The starting design was a 114-residue nanobody modelled against a largely helical face of a response regulator from Cyanophyceae, possibly a single domain of that protein.

Target sequence: MSASPRLQILLIEDNLAEARLLQEILKGSPKENFAFNHVQRLGDALTVLEKGEKFDIILLDLTLPDSQGLNSLPKLQSHPQNLPIIVLTHYQDEELALEAVRQGAQDYLVKRDVSLDILLRSLHYAIQRHCLARELARKIRP

Starting nanobody: QVQLVETGGGLVQPGGSLRLSCTASGFTDSNQALTWYRQAPGKQRELVAVILSSGGHRNYTDSVRGRFTISRDNTKNMVYLQMNSLKPEDTAVYYCNVSLSGSWGQGTQVTVSS

Here is the predicted structure of the unmutated complex.
């Protein structure tokens, strides 16, 4: 019997070196373990989700070979798993950050500013906010 | 506005050593990861080493583990790469970076050849 990783992350990022660095940053956590399924294309992410792999959160790079801007966000949000999404970008743009949140992303991080502390906080808050929103929706159901 | 200046490259025989240095300025949080990447001709840039804090987590790509050591000096905004037991496959341009910054320096050439 093996211990399960604490958080299951679907990482959608076409840049292999950046994907590796994100994983290495999270390995610095003293308290938590993370498991990654890393895909380089939006289409591959959708296939993984359709096959029923379970995740706690999506880390989404907005720049992908098969997607631009915020176009990937609604496609991922329409999946029945209903996963919280944190978007990652090279841009420092208040309007893009606001639009990602308006479209339902839980957070928006500028890659050059990422640190372990920022990433851990964003992951935990995104999962917690998503869980609370789902719990409220169950209590209001007809 | 991250500015990156790499130095210390050169020509060295197999089994030799080099110490690379990098000045990294313009970052806003001393807890941001400092990194070394390398790019061989015709290949994609790959992560070689990462250090999260001066006494913290360090990691390396498998091909250099045990031979390379990354370190940082936050008071000087410096990151270093000590490269021992160099092999011809280590030949590349080496780049430092801060976190997932999109800014790159000119890099420093390391050539391992007899």

Structures and binding outcomes alike were computer predictions, not measurements. Numbering runs sequentially along each chain, without an antibody scheme.

In the binder's CDR3, Leu100 nestled among the target's Glu18, Leu21, Leu22, Lys111 and Val114, while Ser99 hydrogen-bonded to the backbone of target Lys111 and Val114. In CDR1, Gln32 bonded to the backbone of target Arg112, and Ala33 and Thr35 rested on target Ile25 and Leu21 respectively. CDR2 laid Val50, Leu52, His57 and Asn59 along the target's helical stretch from Leu21 to Gly28. The framework residues Tyr37 and Leu47 extended the footprint to target Ala17 and Arg20. Each step below was made on the working design, meaning the best one so far, and compared with it.

The first step combined Leu52 to Pro in CDR2 with Ser99 to Gly in CDR3, and the modelled interface deteriorated sharply. The variant could not be placed reliably on the target. Glycine has no hydroxyl to offer the backbone of target Lys111 and Val114, and proline may have distorted the loop beside target Ile25. Either could have been responsible, and neither was kept.

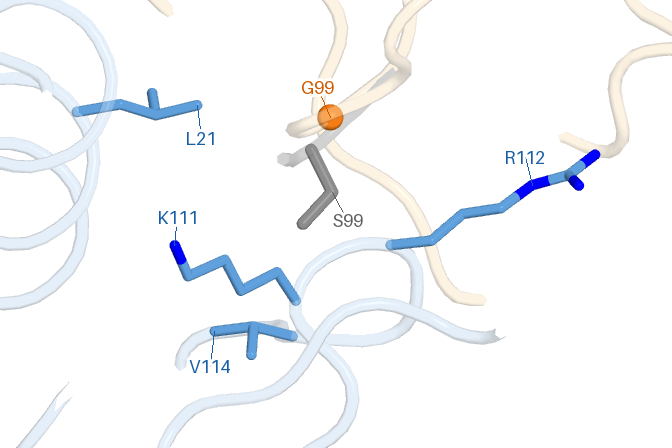
Ser99 to Gly, with the old side chain in gray, the new residue in orange and target Leu21, Lys111, Arg112 and Val114 in blue. Here and below, any dashes link polar atoms that lie close in one sampled model; the text counts only contacts that most of the models share.

Step two paired Ser99 to Gly with Leu100 to Ser, which brought a large deterioration. No dependable binding mode emerged. Both CDR3 side chains that had engaged the target were gone, and a small polar serine was probably a poor substitute for leucine beside target Leu21, Leu22 and Val114. The starting sequence remained the working design.

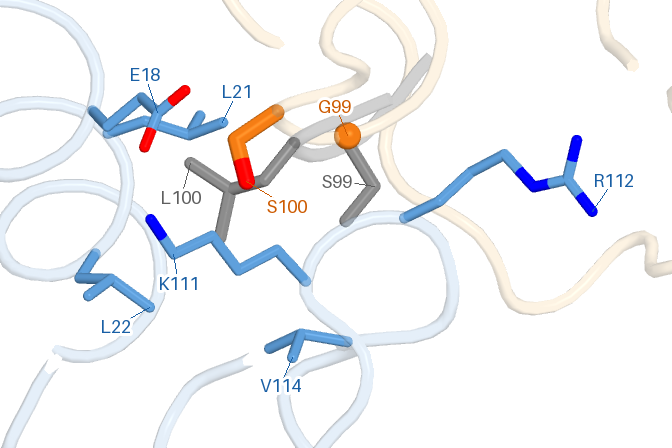
Leu100 to Ser and Ser99 to Gly, with target Glu18, Leu21, Leu22, Lys111 and Val114.

With Asp29 to Phe in CDR1 and Ser99 to Asp, the modelled interface deteriorated severely, and the pair was dropped. Asp29 had only grazed target Ser115, whereas Ser99 had bonded to the target backbone. Aspartate's charged side chain cannot donate a hydrogen bond as serine's does, which made it a plausible cause. However, the variant's placement was too uncertain to confirm this, and the phenylalanine may have contributed.

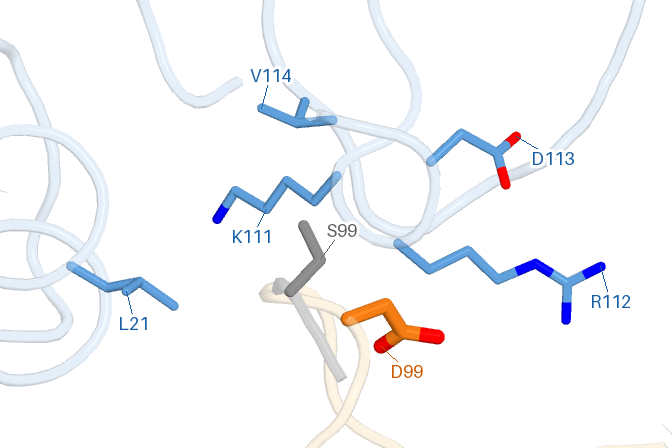
Ser99 to Asp, laid onto the earlier design's pose near target Lys111, Arg112, Asp113 and Val114.

Next came Ala33 to Ile in CDR1 and Asn59 to Arg in CDR2, and the modelled interface deteriorated. Ile33 kept the contact with target Ile25 and added Ser115. Arg59 exchanged a hydrogen bond to target Glu24 for a salt bridge, but also brought its positive charge close to target Lys27. Elsewhere, the binder's Gln32, Val50 and His57 lost contacts. Crowding, repulsion or both may have outweighed the salt bridge, and both replacements were discarded.

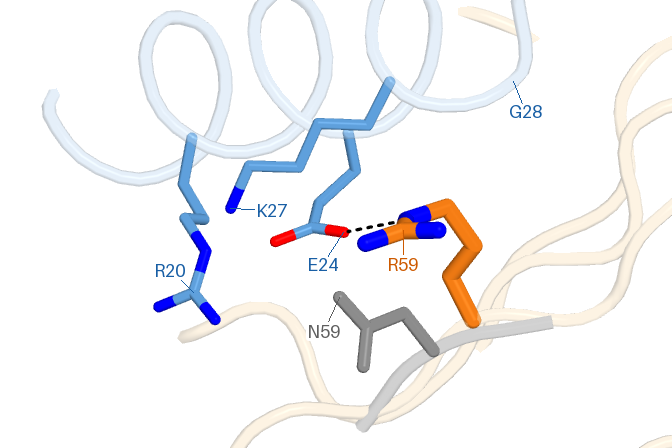
Asn59 to Arg, beside target Arg20, Glu24, Lys27 and Gly28.

Step five, Leu52 to Phe together with Leu100 to Phe, left the modelled interface about as good as before. Both rings kept the leucines' contacts, with Phe52 also reaching target Gly28 and Leu116, and Phe100 reaching target Ile25. Binder His57 gained a bond to the backbone of target Glu24. Against that, binder Val50 lost target Leu21 and Ser99 lost its bond to target Lys111. The gains and losses seemed to cancel, and the leucines stayed.

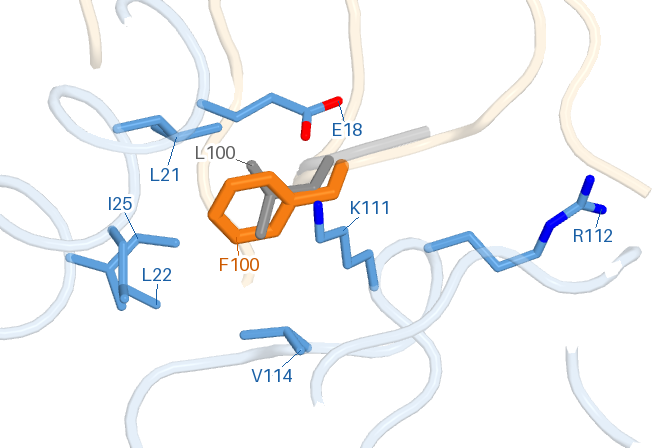
Leu100 to Phe, among target Glu18, Leu21, Leu22, Ile25, Lys111 and Val114.

When Thr28 to Ser and Gln32 to Asn were made in CDR1, the modelled interface deteriorated, so neither went forward. Position 28 had no lasting contact with the target in either form. Asparagine, one methylene shorter than glutamine, lost the bond to the backbone of target Arg112 and only brushed Arg112, Asp113 and Val114. Position 32 probably needed enough length to engage this part of the target.

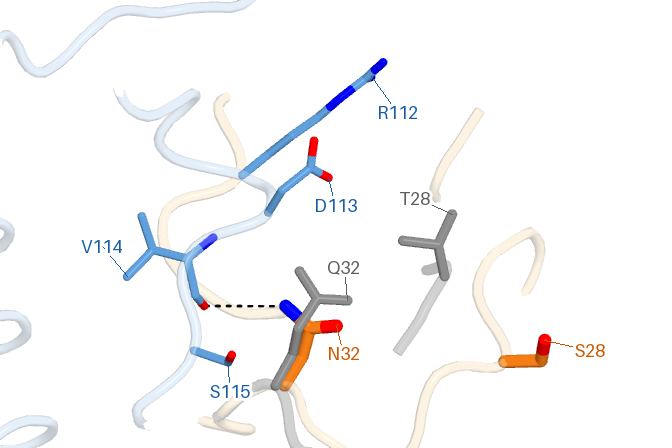
Gln32 to Asn and Thr28 to Ser, with target Arg112, Asp113, Val114 and Ser115.

Step seven was a single CDR2 replacement, His57 to Tyr, and the modelled interface improved. Like histidine, tyrosine lay against target Lys27 and Gly28, but it also hydrogen-bonded to target Glu24. A longer aromatic side chain with a polar tip appeared to suit this spot, covering the helix surface exposed by the glycine while reaching the nearby acid. Tyr57 became part of the working design.

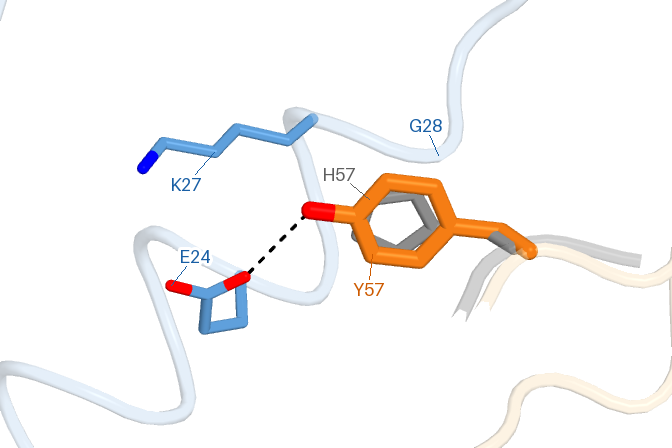
His57 to Tyr, next to target Glu24, Lys27 and Gly28.

On that background, Ala33 to Leu in CDR1 caused a steep deterioration. The leucine touched target Leu21 as well as Ile25, and binder Asn31 gained a backbone-to-backbone bond with target Leu116. However, the binder's Thr35 and Val50 both came off target Leu21, and Gln32 lost its bond to target Arg112. The extra bulk seemed to displace its neighbours, a reading also consistent with the earlier isoleucine. Alanine was retained.

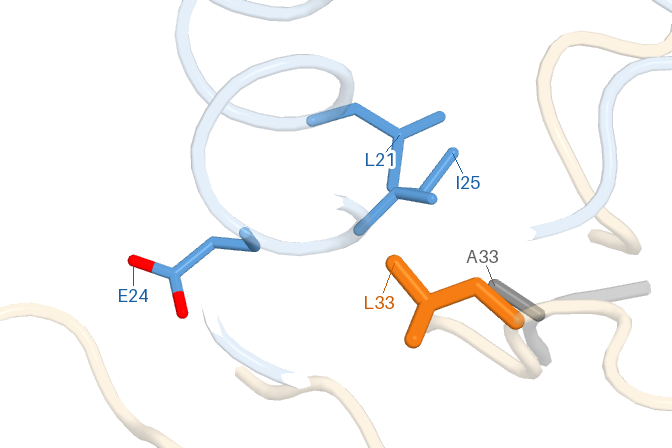
Ala33 to Leu, with target Leu21, Glu24 and Ile25.

Leu100 to Thr followed in CDR3, and the modelled interface deteriorated greatly. Leucine had filled the space around target Leu21, Leu22 and Val114, and in this working design its backbone also bonded to that of target Lys111. The threonine variant had no trustworthy placement and was set aside. Because it was made alone, this replacement gave the clearest sign that position 100 needed a sizeable hydrophobic side chain.

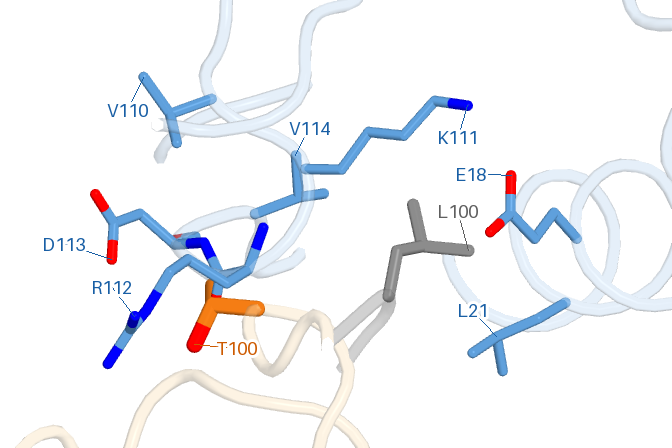
Leu100 to Thr, superimposed on the earlier design's pose with target Glu18, Leu21, Lys111 and Val114.

Step ten joined Leu52 to Phe with Ser101 to Pro in CDR3, giving a large deterioration. Leu52 had rested on target Ile25 and Ser101 had skimmed target Arg112, but the new contacts could not be read with confidence. Since Phe52 had been tolerated in step five, suspicion fell on the proline, which may have constrained the backbone next to binder Leu100. It was not tested alone, and neither change was adopted.

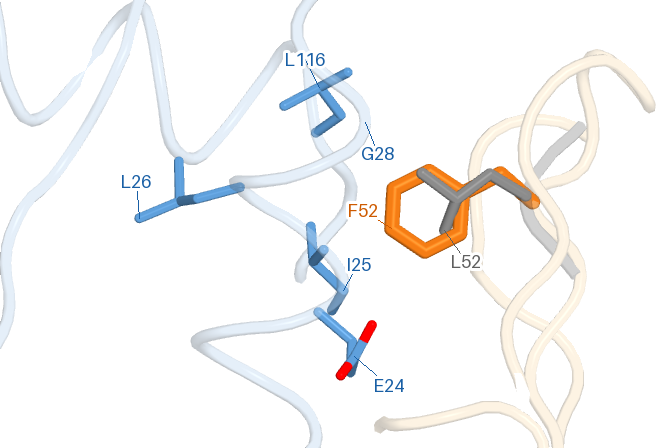
Leu52 to Phe, laid onto the earlier design's pose beside target Glu24, Ile25, Gly28 and Leu116.

After Tyr57 to Arg in CDR2, the modelled interface deteriorated sharply. Arginine formed a salt bridge with target Glu24 and bonded to its backbone, yet it gave up tyrosine's contact with target Gly28 and sat close to the like charge of target Lys27. As at binder position 59, pairing with the acid apparently came at a price, and losing the flat ring probably added to it. The working design kept Tyr57.

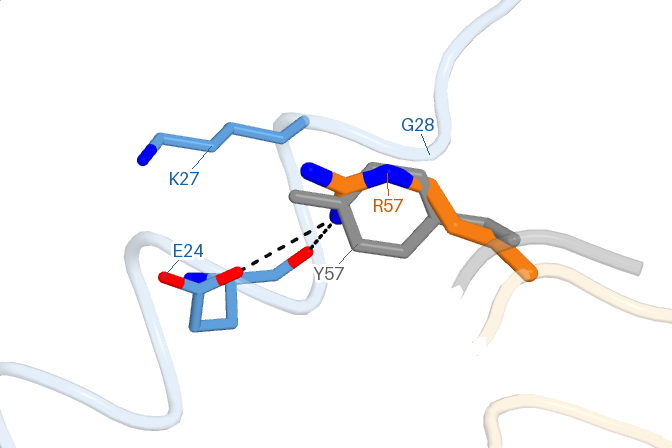
Tyr57 to Arg, with target Glu24, Lys27 and Gly28.

Gln32 to Ile was then tried with Leu100 to Ala, and a severe deterioration followed. Gln32 had engaged target Arg112 and Asp113, and Leu100 the patch around target Leu21, but the variant found no convincing position and was dropped. Cutting leucine down to a methyl group was the likelier cause, given the threonine result, though the effect of Ile32 could not be separated.

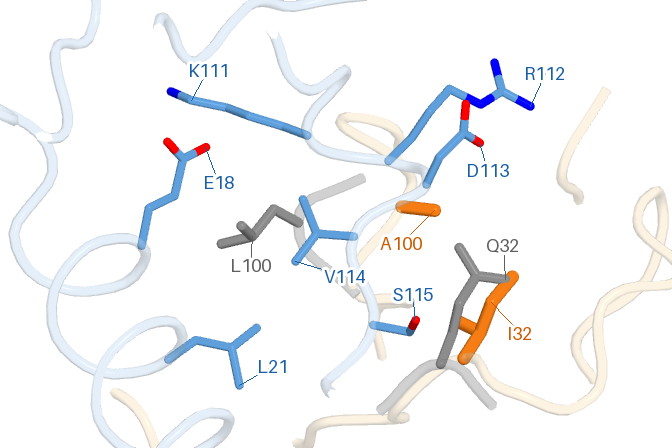
Leu100 to Ala and Gln32 to Ile, overlaid on the earlier design's pose with target Glu18, Leu21 and Lys111 through Ser115.

In step thirteen, CDR1 received Asn31 to Lys and Gln32 to Leu, and the modelled interface improved. Asn31 had hydrogen-bonded to target Asp117, whereas lysine made only glancing contact with Ser115 and Asp117. Leu32 gave up the bond to target Arg112, kept the contact with Asp113 and added Ser115. Those hydrogen bonds were therefore dispensable here. Leucine's packing or a loose attraction between Lys31 and target Asp117 may have compensated, but the contacts did not settle which. Both replacements joined Tyr57 in the working design.

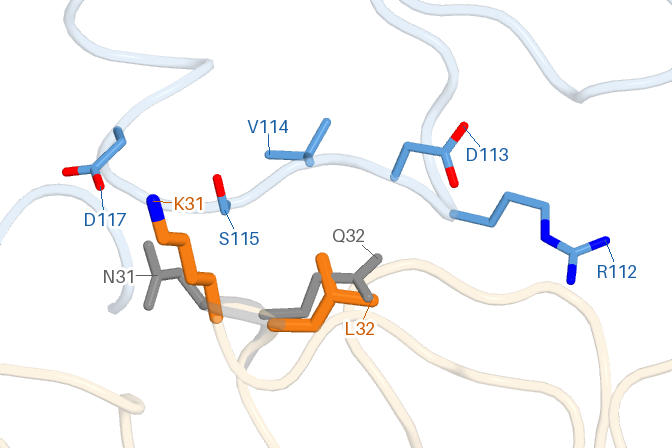
Gln32 to Leu and Asn31 to Lys, near target Arg112, Asp113, Ser115 and Asp117.

Asp29 to Ser in CDR1, combined with Leu100 to Phe, made no appreciable difference to the modelled interface. Position 29 had no steady hold on the target before or after. Phe100 gained target Ile25 but lost Val114, while binder Tyr37 and Val50 lost target Ala17 and Leu21 respectively. The ring seemed merely to redistribute the packing, and the working design stood.

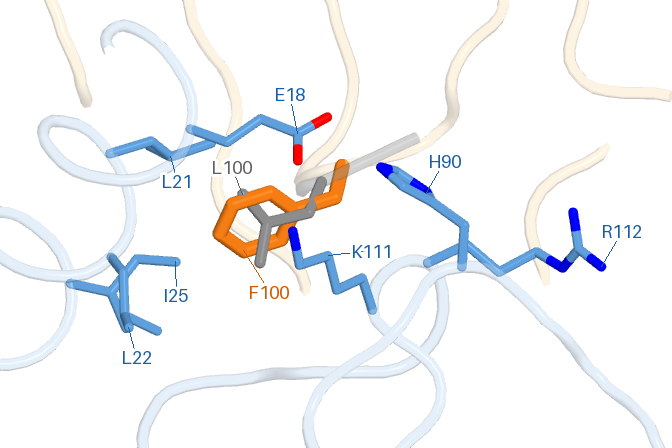
Leu100 to Phe, with target Glu18, Leu21, Leu22, Ile25, His90 and Lys111.

With Gly56 to Ser in CDR2 accompanying Leu100 to Phe, the modelled interface held roughly level. Neither residue at position 56 engaged the target consistently. Phe100 again traded target Val114 for Ile25, and binder Tyr37 again left target Ala17. Phenylalanine thus looked acceptable without offering an advantage, and the pair was not carried forward.

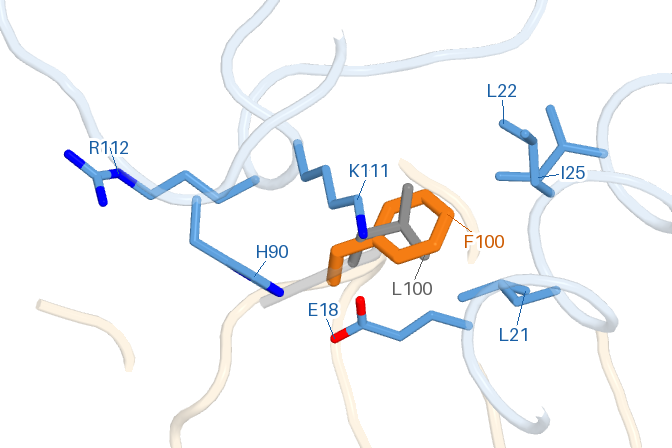
Leu100 to Phe, shown against target Glu18, Leu21, Leu22, Ile25, Lys111 and Arg112.

The best design overall carried Asn31 to Lys, Gln32 to Leu and His57 to Tyr. Its modelled interface improved on the starting one and was predicted with moderate confidence.

Final nanobody: QVQLVETGGGLVQPGGSLRLSCTASGFTDSKLALTWYRQAPGKQRELVAVILSSGGYRNYTDSVRGRFTISRDNTKNMVYLQMNSLKPEDTAVYYCNVSLSGSWGQGTQVTVSS

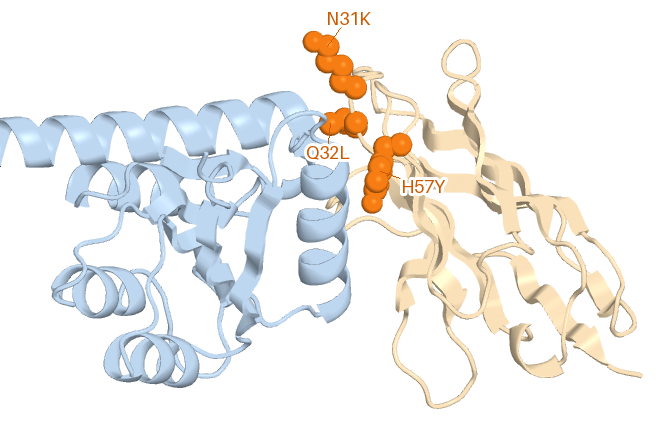
The whole final complex, with the target in pale blue, the binder in pale orange and the side chains that differ from the start as orange spheres.

For this target, the predictions favored a CDR3 anchor made of a large hydrophobic residue at binder position 100, leucine or about equally phenylalanine, seated by target Leu21 and Leu22, with Ser99 bonding to the nearby target backbone. Every variant lacking that serine fared much worse, although each also carried another replacement. In CDR2, they favored tyrosine at 57 across target Glu24, Lys27 and Gly28, a neutral hydrogen-bonding Asn59, and a hydrophobic residue at 52 against target Ile25. In CDR1, they favored a small alanine at 33 and the pairing of Lys31 with Leu32 beside target Asp113 to Asp117.

The predictions argued against a small or polar residue at binder position 100, extra bulk at 33, and arginine near target Lys27, even when it formed a salt bridge with target Glu24. On the weaker evidence of paired replacements, they also disfavored shortening binder position 32 to asparagine and placing proline at 52 or 101.